# Shaping a nanobody against a DUF1428 domain-containing protein

A surface that mixes greasy side chains with charged ones poses a chemical problem: a binder must cover the nonpolar parts without stranding charges or backbone groups that would otherwise face water. The site on this DUF1428 domain-containing protein from Pseudomonadota is such a surface, with flexible methionines and aromatic rings close to arginine and aspartate. All structures and effects on binding here are estimates from computer prediction, not measurements.

Target sequence: MSYIDGFLIAVSDENRQKFIDHANIIDRIFLELGATRIVEGWGDDVPAGKVTDFGKAVQAKPGETVCFSWIEWPDKATRDAAMAKMRTDPRMMAEPMPFDGQRMVFGGFEPVVDLTA

Starting nanobody: QVQLQESGGGLVQAGGSLRLSCATSTHTSSTRNIAWFRQAPGKEREFVAVLDLRDGRTDYANSVKNRFTISRDNAKNTVYLQMNSLKPEDTAVYYCAAGQSHFFAIIRQMYGNWGQGTQVTVSS

This is the structural model for those sequences.
């Protein structure tokens, strides 16, 4: 059964290119370890909400854009093995994170609806 | 937010041992990892060891593997770093840190709570 890791990240608009460059390095490590697809979405049409919204979820500041990203895995076992290897992999520190890691929201998800056109 | 206080640093001869303590207090149950980092003069903080509080898993930097052991007591309020076979290269300020990420344990930017640090000096 496939598996997904999801991320919400507040990124300063001035760091858009640094974010893309960092993601291209780090995401290739995920692919090496068995991920099947990775998408980094830069916020384009992200509505504000009264109670909550994507921006509020990551405490986005003025001049920041919310990124919505995910990793697709063939199964949870592959994902768990990859995460265990990455836990202390020094390549994860090779490029400084161009965003505030403390405001990053993330988690693992079991697909309960998985449709293809 | 968890509060962290290191102790147990000092001066030791090469080949000796020290045990560092990280006293933790928590007003929430959100802490996933307690890690030790160290910073030698003129260098960035580097990962040393991590303990996953949920499942007890430990991991170590290659430079300290088999010499250092991270553990905690049954009271779960203190995390220890036992440092054996110490080398002059281990000279640094040692910090404990608390983080919530179970995946990115060696990335210092994923740690939001840091102790004040304790000096370890290993003489040759």
């Amino acid at each position: 059964m496939s598996y997904i890791d999801g991320f919400l990240i507040a990124v300063s608009d001035e760091n858009r290119q640094k974010f893309i460059d960092h993601a291209n390095i780090i995401d290739r490590i995920f692919l090496e370890l068995g991920a099947t697809r990775i998408v980094e979405g830069w916020g384009d049409d992200v509505p504000a909400g009264k109670v909550t919204d994507f921006g509020k979820a990551v405490q986005a500041k003025p001049g920041e854009t919310v990124c919505f990203s995910w990793i697709e895995w063939p199964d949870k076992a592959t994902r768990d093995a990859a995460m265990a290897k990455m836990r202390t992999d020094p390549r994860m520190m090779a490029e400084p994170m161009p965003f505030d890691g403390q405001r990053m929201v993330f988690g693992g998800f079991e697909p309960v609806v998985d449709l293809t056109a | 937010q968890v509060q962290l206080q290191e102790s147990g640093g000092g001066l030791v001869q090469a080949g000796g041992s020290l045990r560092l303590s990280c006293a933790t207090s928590t007003h929430t149950s959100s802490t996933r990892n307690i890690a030790w980092f160290r910073q030698a003069p003129g260098k960035e903080r580097e990962f040393v060891a991590v303990l996953d509080l949920r499942d007890g898993r430990t991991d170590y930097a290659n430079s300290v593997k088999n010499r250092f052991t991270i553990s905690r007591d049954n009271a779960k309020n203190t995390v220890y770093l036992q440092m054996n076979s110490l080398k002059p290269e281990d000279t640094a300020v040692y910090y404990c840190a608390a983080g919530q990420s179970h995946f990115f344990a060696i990335i210092r930017q994923m740690y939001g709570n840091w102790g004040q640090g304790t000096q370890v000096t290993v003489s040759s």

Residues are numbered sequentially along each chain, without an antibody numbering scheme. The nanobody grips mainly through its CDR3 loop, while CDR2 and framework residue F47 sit by the target's helical R87 and T88. Each variant makes one edit to the incumbent, the best design so far.

## F103W

Swapping in F103W is predicted to make the nanobody a stronger binder. This CDR3 phenylalanine lies against the target's R79 and M83, whereas tryptophan rests on M83 and A84. The binder's F104 also takes over from its S101 in touching target F106. The broader ring plausibly covers the nonpolar side of the helix better, and the edit is kept.

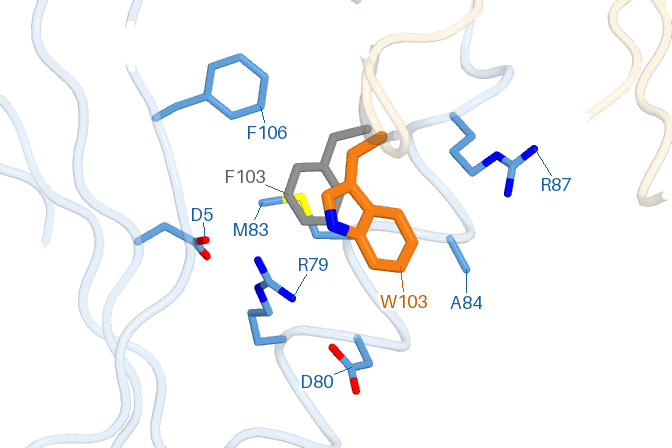
F103W near target R79, M83 and A84, with the old side chain gray, the new one orange and target residues blue. Here and below, any dashes link polar atoms that lie close in one sampled model; the description keeps to bonds found in a majority of the models.

## R57Y

Set against the incumbent, the R57Y variant is expected to bind more weakly. In CDR2, R57 touches target R87, putting two positive charges together. Tyrosine keeps the contact without the charge, but the binder's D59 loses its salt bridge to R87 as D55 gains one, and its R32 now lies near that arginine. A rigid ring may disturb this cluster too much to be worthwhile.

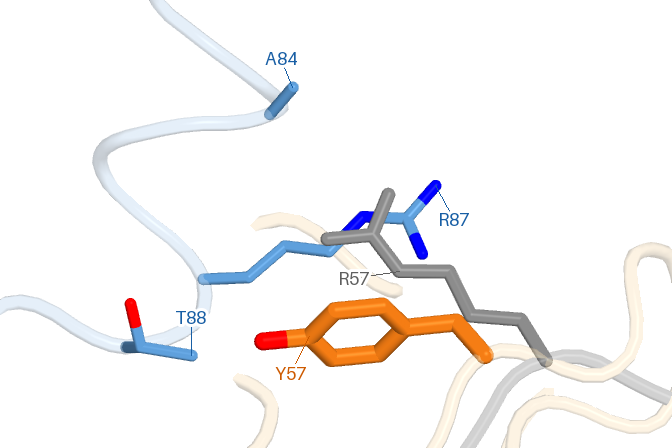
R57Y beside target A84, R87 and T88.

## D52Y

With D52Y, modelled binding comes out weaker than the incumbent's. The CDR2 aspartate only grazes target R87, while tyrosine lies against it, and CDR3 gains contacts too. These additions do not explain the decline, although removing a negative charge near an arginine may contribute.

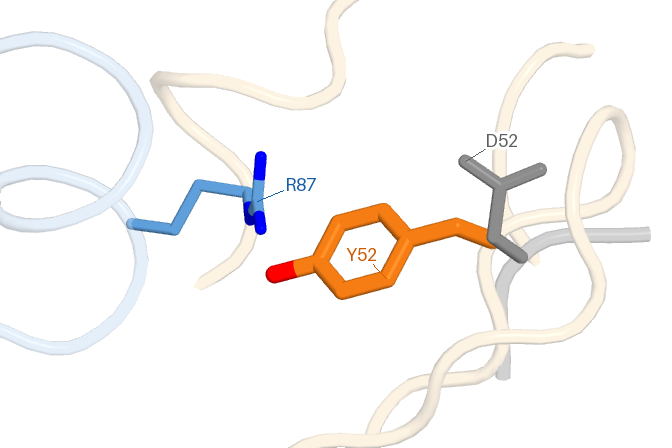
D52Y beside target R87.

## D59L

Following D59L, the nanobody is predicted to bind more weakly. The CDR2 aspartate forms a salt bridge with target R87 and touches T88, and leucine retains only the T88 contact. CDR3 also shifts: W103 reaches target D5, F30 and W73, while M110 loses its backbone hydrogen bond to target Q102. The aspartate may help set the whole binding pose.

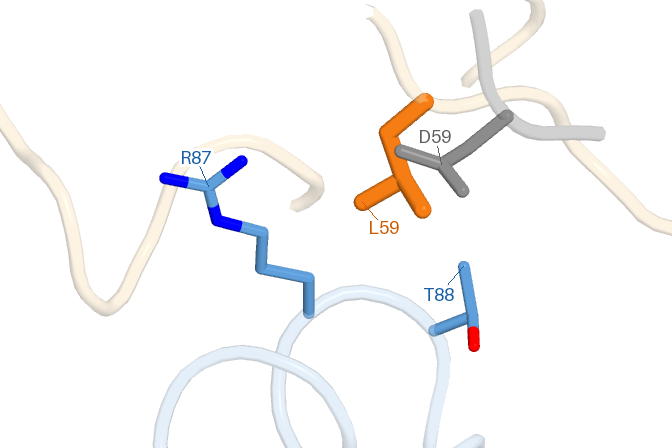
D59L beside target R87 and T88.

## Q100R

For Q100R, computed binding is higher. The CDR3 glutamine has no consistent partner, but arginine hydrogen-bonds to the backbone of target G101 and M104 and lies against target F106, which the binder's S101 also regains. Arginine's reach and multiple hydrogen-bond donors probably suit backbone carbonyls beside an aromatic ring. The incumbent now carries F103W+Q100R.

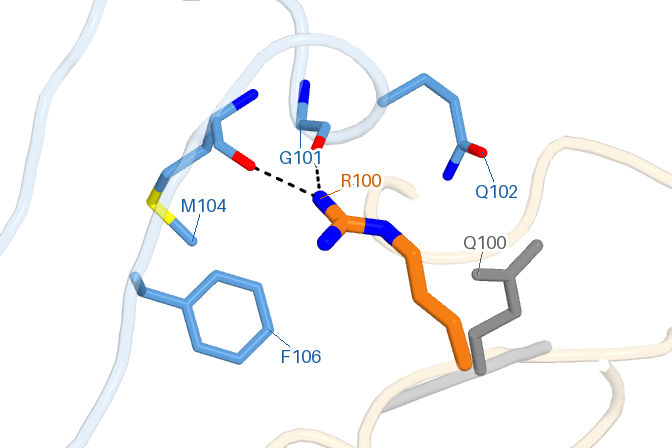
Q100R near target G101, M104 and F106.

## Y111H

In the predictions, Y111H severely compromises binding. The CDR3 tyrosine hardly meets the target, just brushing Q102, yet with histidine no reliable complex emerges. Direct contacts cannot account for this, so the tyrosine may instead support the loop's shape.

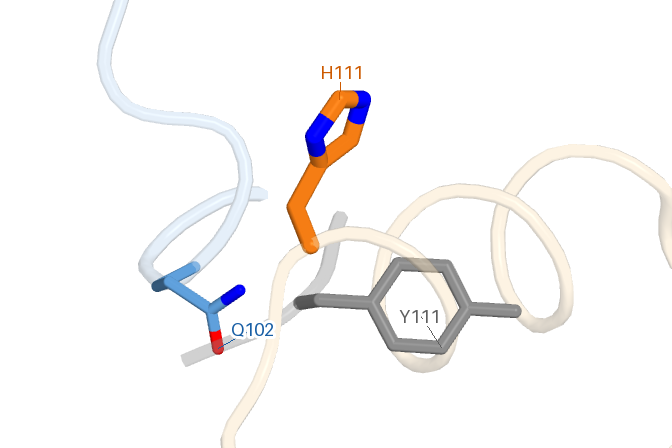
Y111H near target Q102.

## R57Y on the F103W+Q100R background

Introducing R57Y into this incumbent is again expected to leave a weaker binder. Here arginine also hydrogen-bonds to the backbone of target A84, and tyrosine trades that for a bond to T88. Target R87 gains salt bridges with the binder's D52 and D55 but loses the one with D59, along with its hydrogen bond to the backbone of binder H102. The ring again seems to unsettle its neighbors.

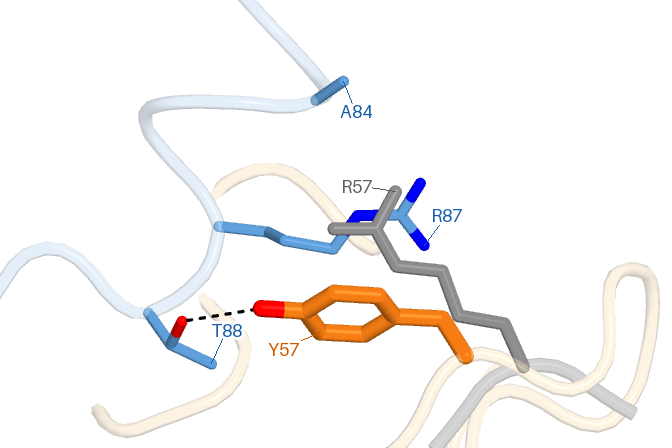
R57Y on the F103W+Q100R background, beside target A84, R87 and T88.

## S101P

Of S101P and the incumbent, the variant is the weaker predicted binder. Serine touches target F106, whereas proline finds no lasting contact. The binder's H102 picks up F106, but its Q109 lets go of target P96 and M97. Proline restricts the backbone and removes an amide hydrogen, which may distort CDR3.

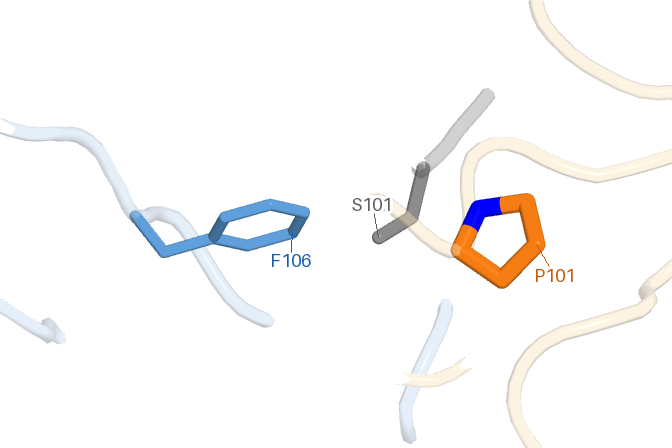
S101P beside target F106.

## A105W

With A105W, computed binding falls below the incumbent's. The CDR3 alanine sits against target R87, and tryptophan spreads over both R87 and T88. The binder's D59 exchanges its salt bridge for a hydrogen bond to T88, and its W103 leaves target A84. A large ring probably crowds a space that a methyl group fits.

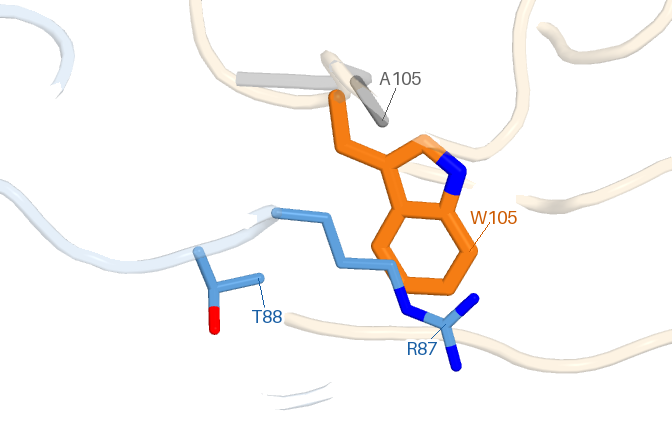
A105W beside target R87 and T88.

## D59N

After D59N, the nanobody is expected to hold the target less tightly. Asparagine has nearly aspartate's shape and still touches target T88, but cannot form the salt bridge to R87. Although the binder's D52 takes up that role, its H102 loses the backbone hydrogen bond to R87 and its W103 moves off target A84. Shape alone appears insufficient here.

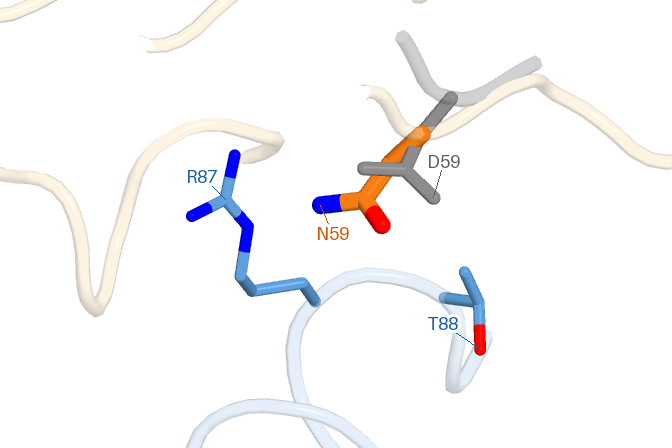
D59N beside target R87 and T88.

## R57S

For R57S, predicted binding rises. Serine gives up arginine's hydrogen bond to target A84 and scarcely reaches R87, ending the pairing of like charges. The binder's I106 gains a backbone-to-backbone hydrogen bond with R87 and contact with P90, and its F47 meets T88. Since tyrosine also removes the charge, the benefit probably requires a small side chain that lets the binder settle against the helix. The incumbent becomes F103W+Q100R+R57S.

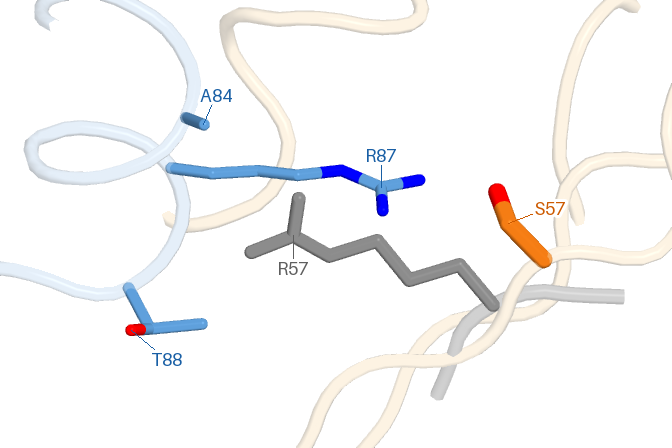
R57S beside target A84, R87 and T88.

## G112H

G112H appears, in the models, to weaken binding. Neither glycine nor histidine at this CDR3 position does more than skim target Q102, but the hydrogen bond to Q102 passes from the backbone of binder M110 to that of Y111. Glycine may allow a loop conformation that a side chain hinders.

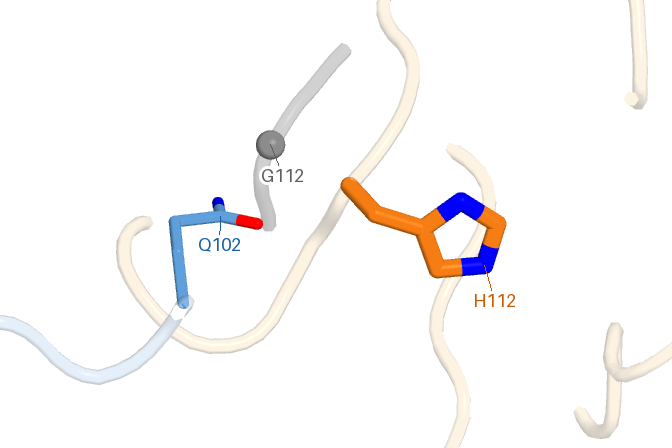
G112H near target Q102.

## Y111L

Swapping in Y111L is predicted to leave a far weaker binder. Tyrosine's contact with target Q102 is again marginal, and the leucine variant yields no dependable pose. Neither a smaller polar ring nor an aliphatic chain substitutes, which supports a structural role for tyrosine.

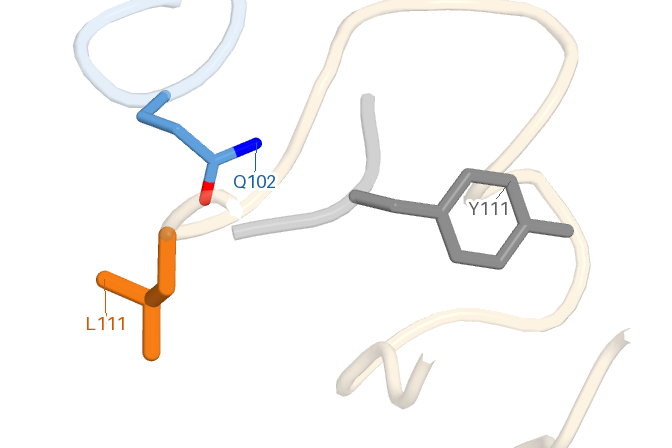
Y111L near target Q102, with the variant laid onto the earlier design's pose.

## M110Q

Compared with the incumbent, the M110Q variant is expected to bind much more weakly. This CDR3 methionine nestles among target M97, G101, M104 and F106, and its backbone hydrogen-bonds to Q102. Glutamine withdraws to the edge of that patch, and the binder's F104 loses target F7. The side chains are similar in length, so the likely problem is a polar amide in greasy surroundings.

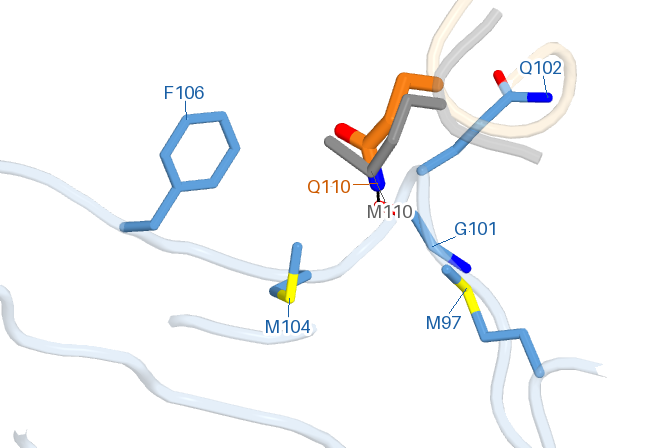
M110Q among target M97, G101, Q102, M104 and F106.

## G112Q

With G112Q, modelled binding comes out far below the incumbent's. Unlike glycine, glutamine presses against target Q102 and hydrogen-bonds to its backbone. Across the interface, however, the binder's H102 and I106 both lose their backbone bonds to target R87. As with histidine, a side chain here seems to displace the loop, at a cost the new bond does not repay.

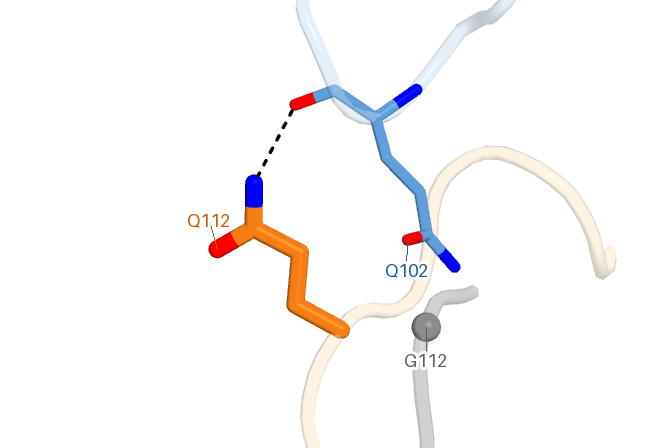
G112Q beside target Q102.

## I106H

Following I106H, predicted binding is weaker. The CDR3 isoleucine spans target R87, T88, D89, P90, M92 and M93. Histidine touches only the first two, though it still hydrogen-bonds to the R87 backbone, and the binder's I107 loses target M92. A flat, polar ring probably fits the proline and methionines less well than a branched hydrocarbon.

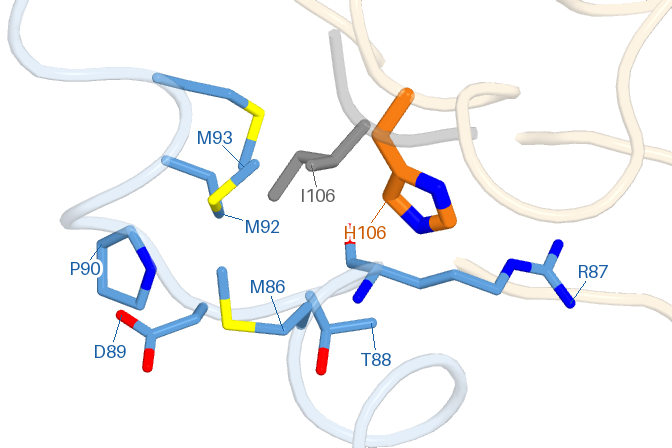
I106H near target R87, T88, P90, M92 and M93.

## D59S

For D59S, computed binding is lower. In this incumbent the aspartate touches target T88 without a salt bridge, and serine keeps that contact, so a lost bridge cannot be the explanation. Instead, the binder's H102 loses its backbone bond to target R87 and its I106 leaves P90. All three replacements of D59 move W103 onto target D5, suggesting that aspartate helps orient the binder, perhaps through longer-range attraction to R87.

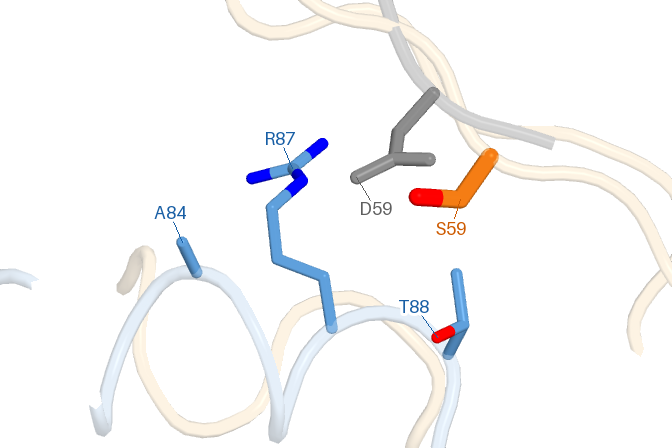
D59S near target A84, R87 and T88.

## The resulting design

The best design overall is F103W+Q100R+R57S. It is predicted to bind far better than the starting nanobody, with a confidently modelled interface.

Final sequence: QVQLQESGGGLVQAGGSLRLSCATSTHTSSTRNIAWFRQAPGKEREFVAVLDLRDGSTDYANSVKNRFTISRDNAKNTVYLQMNSLKPEDTAVYYCAAGRSHWFAIIRQMYGNWGQGTQVTVSS

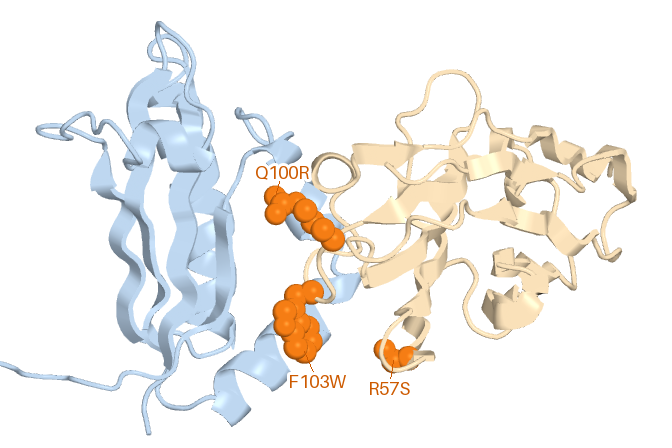
The final complex, with the target pale blue, the binder pale orange and side chains that differ from the start as orange spheres.

## What this target wants from a binder

The predictions favor a CDR3 that lays nonpolar side chains across the methionine-rich surface: W103 on target M83 and A84, I106 on target P90, M92 and M93, and M110 among target M97, M104 and F106. The binder's F104 and I107 extend this cover, though neither is varied here. Hydrogen bonds complete the fit, from binder R100 to the backbone of target G101 and M104, and from the CDR3 backbone to target R87 and Q102.

Around target R87, the models prefer small side chains at binder positions 57 and 105 and aspartates at 52 and 59. They also favor keeping the binder's S101, Y111 and G112, probably for the loop's shape. They disfavor added rings beside R87, polar replacements at 106 or 110, proline at 101, and a side chain at 112, even one that makes a new hydrogen bond.